The surface this binder covers is mostly helical, a patch of nonpolar side chains with polar and acidic residues alongside. It belongs to a RES domain-containing protein from Verrucomicrobiota.

Target sequence: MPAGYEYDLDHRVIDAAAWDHVTLVDLEQYLEEASQLPNDLRGAVEYLDLSEVLSLQISSVGALQLAPWYESLIDRGIRGSVVYAPDDELHELANTVIATCSMIGGGLPDGYRLTRSPVALKDVHCYLERGSEFTQIATESARVA

Starting minibinder, 67 residues: HRMTLLEFLRANADVDPDEVIEVARRLLKRMRGRPPFQEIIEAFREFLSGKPEEYRERFERVVEEAR

Co-folded model of the target and the binder:
Amino acid sequence: MPAGYEYDLDHRVIDAAAWDHVTLVDLEQYLEEASQLPNDLRGAVEYLDLSEVLSLQISSVGALQLAPWYESLIDRGIRGSVVYAPDDELHELANTVIATCSMIGGGLPDGYRLTRSPVALKDVHCYLERGSEFTQIATESARVA
Amino acid sequence: HRMTLLEFLRANADVDPDEVIEVARRLLKRMRGRPPFQEIIEAFREFLSGKPEEYRERFERVVEEAR
């Protein structure tokens, strides 16, 4: 699976990344495993780093299949997600996935945020709440995680 | 104004109906017992109403299997 994750207890973030050639099945497997983390995930935020992905092999209709997995994260108390996707194609595909989650369940209670710049784990919760305003502040103070 | 599931399916009208049915099968299996389950069925059913009868019949079997 060209994806990895771990739970950052101090910041209450699922610190996840994917790389190389990623399929729908790979993302489903990641989300399944993340939803089964033994930690207390209440109020936590997903941080998904897609910056090393070379290709994301998911059709627009196929993206609908990710929504139930985000429902599983909602069941665990995950409140939101920040997705780092600097590439234009990946950014647009991530936007499509977010839109489909809003249609059919899997809409995280505090929503999703896309960023073209990395967000340090200590700032992920604030970025979820403030968006582009926080991105400018984080860039000025940048510490790459 | 958010795009509905039906609007999304129609915007992707060139998608292979076989893929649409397989996506529906997997999606409904996972959403069984969850709030949007019936709404998802209705959106796919309406989208497939404009497709050959074979696809509509296959979809209804998918719905029965997911219940």

All structures and binding outcomes here are computed estimates, and none has been measured. Each mutant makes one swap in the incumbent, the best binder so far, and is compared with it. A swap carries forward only when its mutant becomes the incumbent.

What does P36A do to a third-helix proline that rests against the target's Ile104?

Result: It is predicted to boost binding, and this mutant becomes the incumbent. Alanine touches the same residue, so contacts do not explain the gain, though it may suit the helix better.

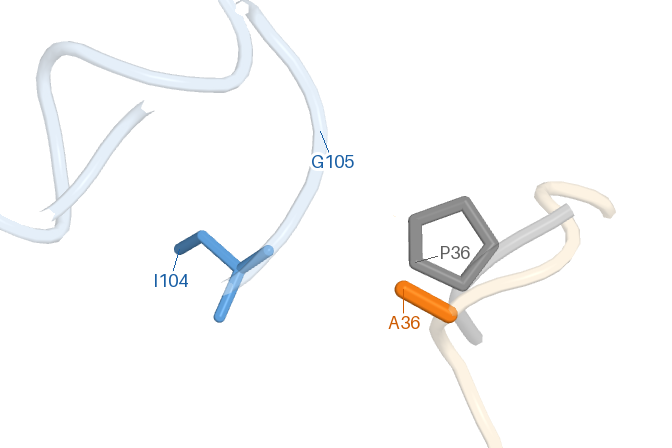
P36A beside target Ile104 and Gly105, with the old side chain gray, the new one orange and target residues blue. Here and below, any dashes link polar atoms that lie close in one sampled model; the text goes by what most predictions agree on, which may be fewer bonds.

The binder's Arg30, in the second helix, lies against target Pro68 and Trp69. How does R30F fare?

Result: The swap is predicted to diminish binding sharply. Phenylalanine keeps only the Pro68 contact, and binder Met3 and Ala36 lose their hold on the target. A rigid ring probably cannot follow arginine's path to Trp69.

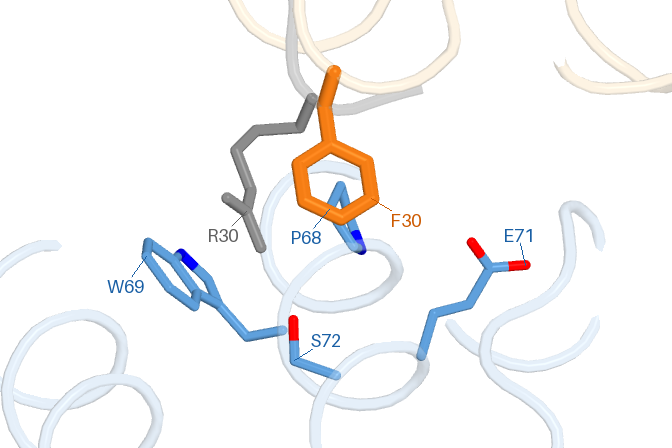
R30F with target Pro68, Trp69, Glu71 and Ser72.

What about R30K, at the same spot beside target Pro68 and Trp69?

Result: Predicted binding is about the same, so the incumbent stays. Lysine keeps both contacts, suggesting that a long, flexible, positive side chain serves here.

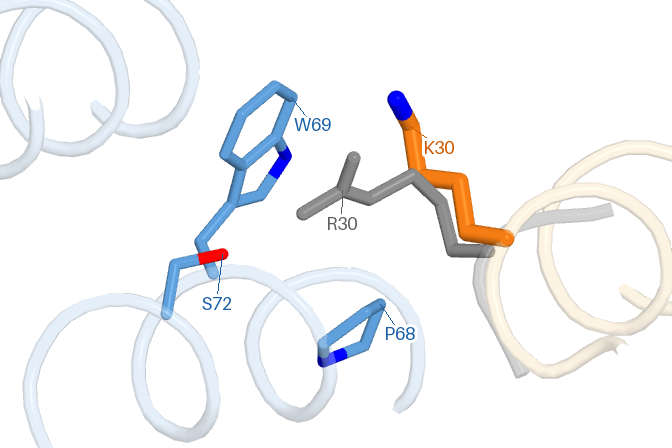
R30K with target Pro68, Trp69 and Ser72.

Next along the helix, binder Met31 leans on target Pro68. What comes of M31N?

Result: Binding is predicted to diminish greatly. Asparagine only grazes target Pro68, Glu71 and Ile104, and binder Ile40 parts from Ile104. The short polar group probably leaves methionine's space underfilled.

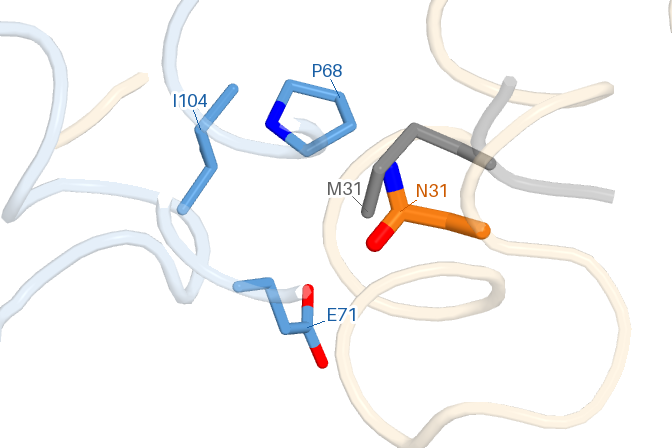
M31N near target Pro68, Glu71 and Ile104.

The binder's Arg61, in the fourth helix, makes no lasting contact with the target. What does reversing its charge with R61E do?

Result: Modelled binding is essentially unchanged, and the swap is not kept. Glutamate also stays clear of the target, which probably explains the tolerance despite some shifted contacts elsewhere.

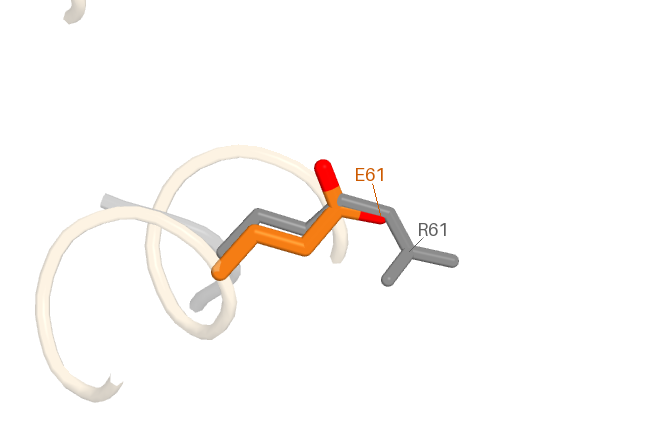
R61E, with no target residue close enough to draw.

From a binder loop, Arg34 forms salt bridges with target Glu71 and Asp75. What happens with R34E?

Result: This is predicted to diminish binding severely. Both bridges vanish, and the new carboxylate sits near Glu71, where like charges probably repel.

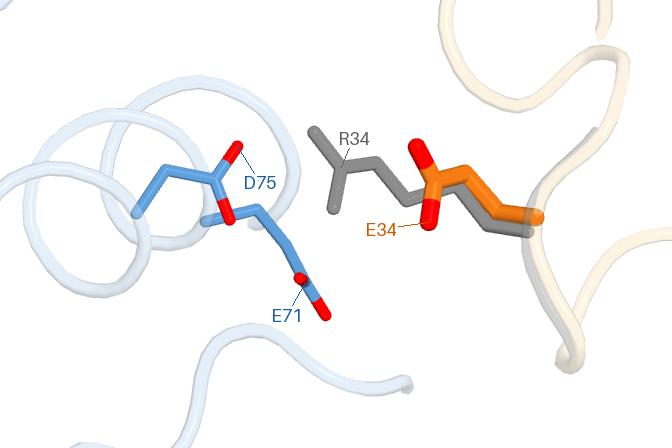
R34E with target Glu71 and Asp75.

In the binder's second helix, Val23 nestles among target Val61, Leu64 and Gln65. How does V23I compare?

Result: It is predicted to diminish binding. Isoleucine keeps Val61 and makes a backbone hydrogen bond to Gln65 but leaves Leu64, while binder Glu19 loses its hydrogen bond to target Ser59. The extra bulk may nudge the helix out of place.

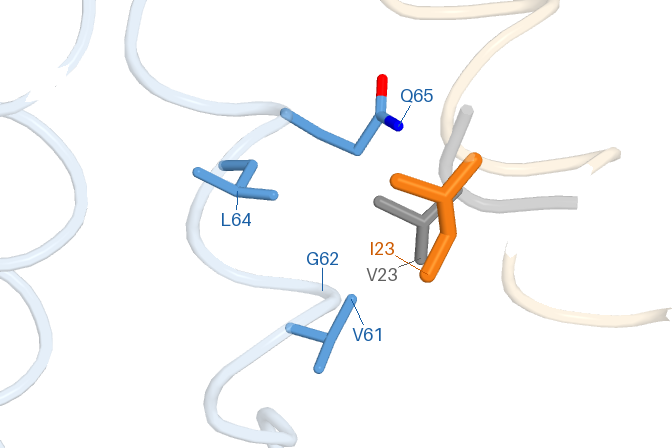
V23I among target Val61, Gly62, Leu64 and Gln65.

What if R34L puts leucine in place of the arginine paired with target Glu71 and Asp75?

Result: Binding is expected to diminish. Leucine touches Glu71 but cannot form salt bridges. The loss is milder than with glutamate, suggesting that removing attraction costs something and adding repulsion costs more.

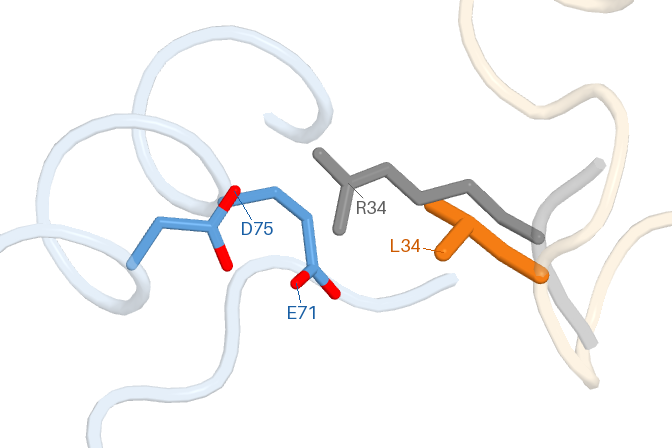
R34L with target Glu71 and Asp75.

How does the binder respond to M31R, replacing the methionine against target Pro68?

Result: The swap is predicted to diminish binding steeply. Arginine keeps that contact and adds a salt bridge to target Glu71 and a hydrogen bond to the backbone of target Ile104. However, binder Val23 leaves Gln65 and binder Ala36 leaves Ile104, so accommodating the charged group may disturb nearby packing.

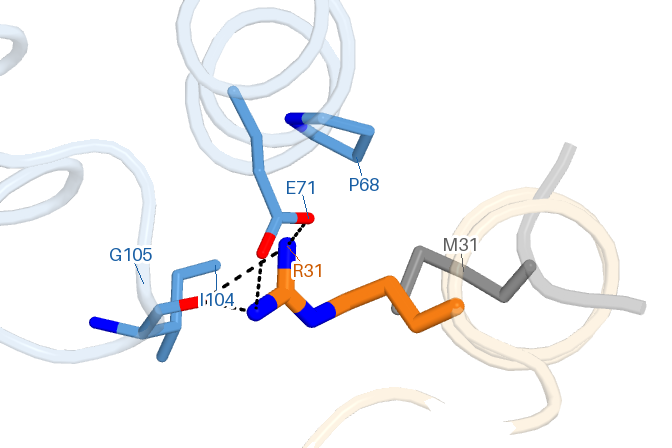
M31R with target Pro68, Glu71, Ile104 and Gly105.

The binder's Leu27, in the second helix, meets target Leu64, Pro68 and Ile104. What does L27V bring?

Result: It is predicted to boost binding and joins P36A in the incumbent. Valine keeps Leu64 and Ile104 and trades Pro68 for target Gln65. A shorter side chain may let the helices settle together more comfortably.

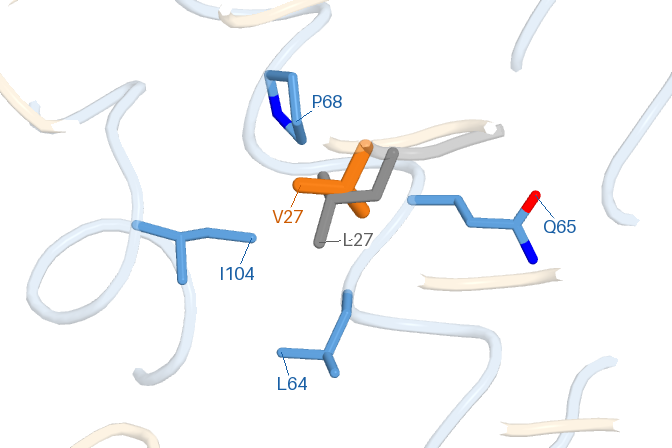
L27V among target Leu64, Gln65, Pro68 and Ile104.

In the binder's first helix, Phe8 spans target Ser60, Leu64, Thr96, Thr100 and Met103. What follows from F8I?

Result: Binding is predicted to diminish drastically. The mutant cannot be placed reliably on the target, so its contacts are unknown. Isoleucine probably cannot replace the broad ring lying between the target's helices.

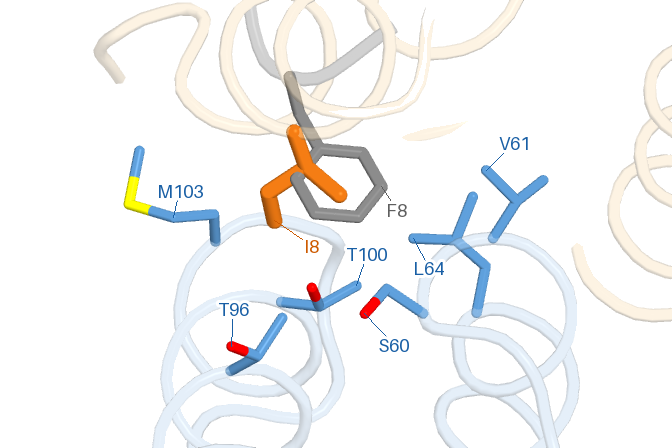
F8I with target Ser60, Val61, Leu64, Thr96, Thr100 and Met103.

Val15, in a binder loop, touches target Val61. What is the effect of V15T?

Result: Threonine is predicted to boost binding, making this mutant the incumbent. The same contact persists and does not explain the gain. A hydroxyl on a similarly shaped side chain may suit the loop.

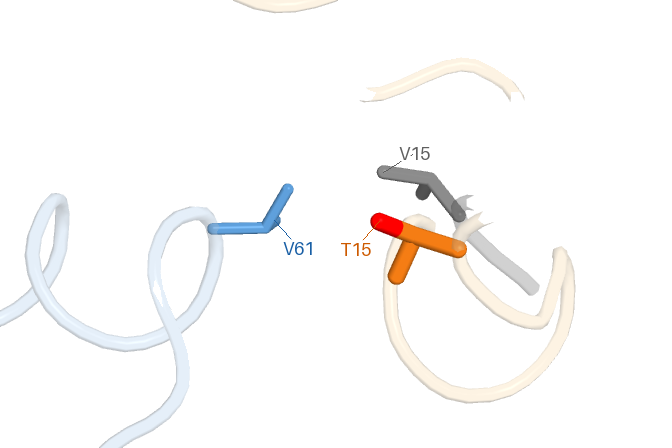
V15T beside target Val61.

Just before the binder's first helix, Thr4 brushes target Met103. How does T4I do?

Result: It is predicted to diminish binding greatly. Isoleucine settles against Met103 and binder His1 bonds to that residue's backbone, but binder Met3, Phe8 and Asn12 lose contact with target Met103, Thr96 and Val61, respectively. The new packing may pull the first helix askew.

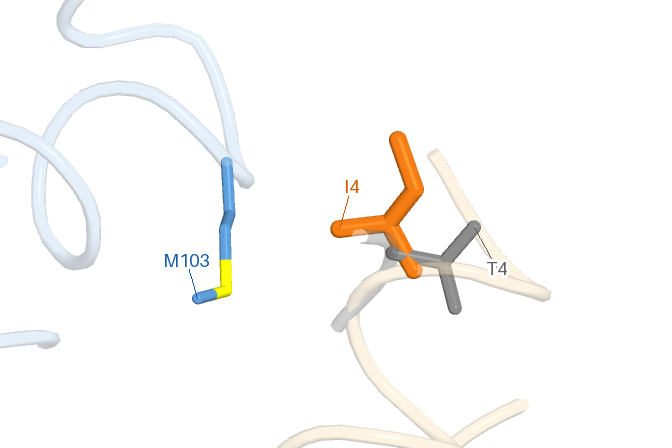
T4I beside target Met103.

Lys51 sits in a binder loop without a stable partner on the target. What does K51Y change?

Result: Modelled binding diminishes. Tyrosine finds no partner either, although binder Phe8 slips off target Val61. The contacts offer no clear cause.

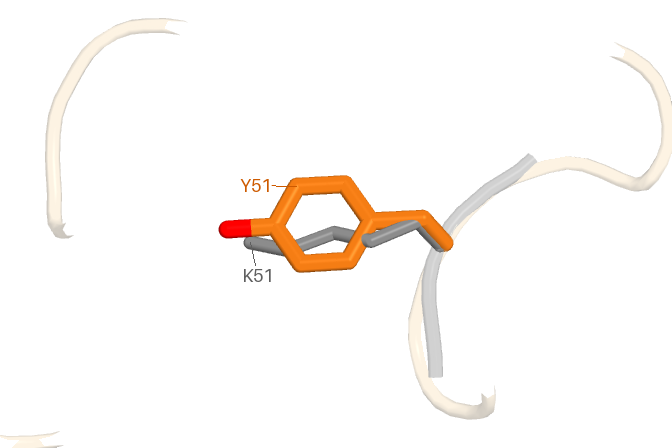
K51Y, with no target residue near enough to show.

The binder's Val27 now touches target Leu64, Gln65 and Ile104. What happens when V27L restores leucine?

Result: The reversal is predicted to diminish binding sharply. Leucine again takes target Pro68 in place of Gln65, and binder Asn12 shifts from target Val61 to a hydrogen bond with Ser60. This supports the idea that the smaller residue fits better.

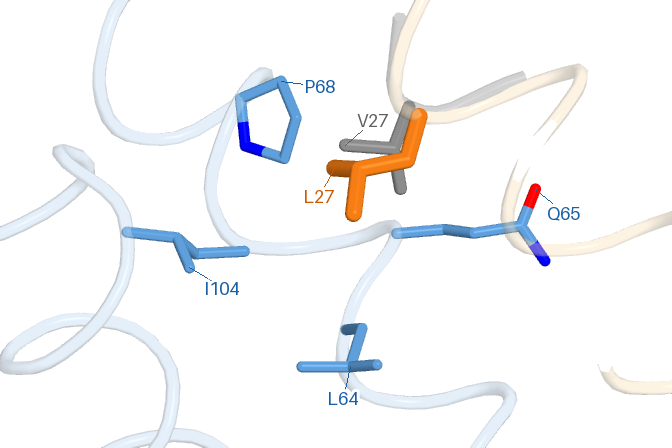
V27L among target Leu64, Gln65, Pro68 and Ile104.

Leu9, in the binder's first helix, only skims target Leu64. How does L9F turn out?

Result: Binding is expected to diminish substantially. The ring reaches target Val61, but binder Leu5 loses Leu64 and binder Phe8 loses target Thr96. It may displace its neighbours.

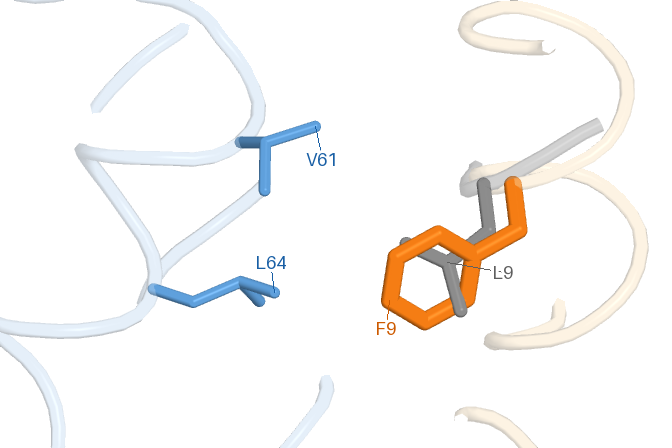
L9F with target Val61 and Leu64.

What does L9H do to that same leucine at the edge of target Leu64?

Result: Histidine is predicted to diminish binding severely. It holds no steady contact, while binder Leu5 loses target Leu64 and Ile104, and binder Phe8 loses target Ser60. Both swaps at this position suggest that leucine helps seat the first helix.

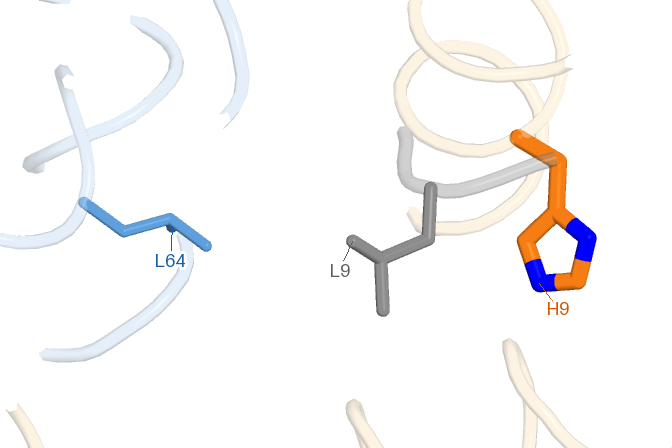
L9H near target Leu64.

The best design overall is P36A/L27V/V15T, a combination predicted to boost binding greatly over the start, with a confidently modelled interface.

Final sequence: HRMTLLEFLRANADTDPDEVIEVARRVLKRMRGRPAFQEIIEAFREFLSGKPEEYRERFERVVEEAR

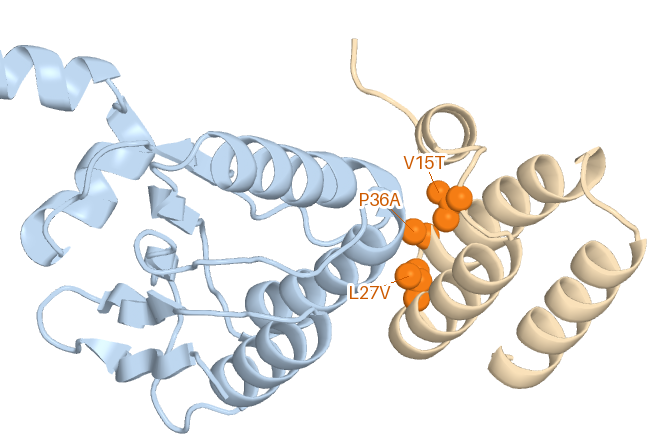
The whole final complex, with the target pale blue, the binder pale orange and side chains that differ from the start as orange spheres.

What does this target want from a binder? The predictions favor closely fitted nonpolar packing over target Val61, Leu64, Pro68, Met103 and Ile104. The binder supplies it through an aromatic Phe8, compact valines at 23 and 27, and a flexible, uncharged Met31, supported by Met3, Leu5 and Ile40. They also favor leucine at binder position 9, threonine at 15 and alanine at 36.

Around that core, binder Arg34 provides the preferred positive charge for target Glu71 and Asp75, and either arginine or lysine at 30 reaches target Trp69. Binder Arg26 pairs with target Glu28 and Gln65, and binder Glu19 with target Ser59, though neither position is tested by a swap.

The predictions argue against acidic or nonpolar replacements at binder position 34, rings at 9 or 30, polar groups at 31, extra bulk at 23 or 27, isoleucine at 4 or 8, and tyrosine at 51. They also favor preserving the existing fit over adding a contact that unsettles its neighbours.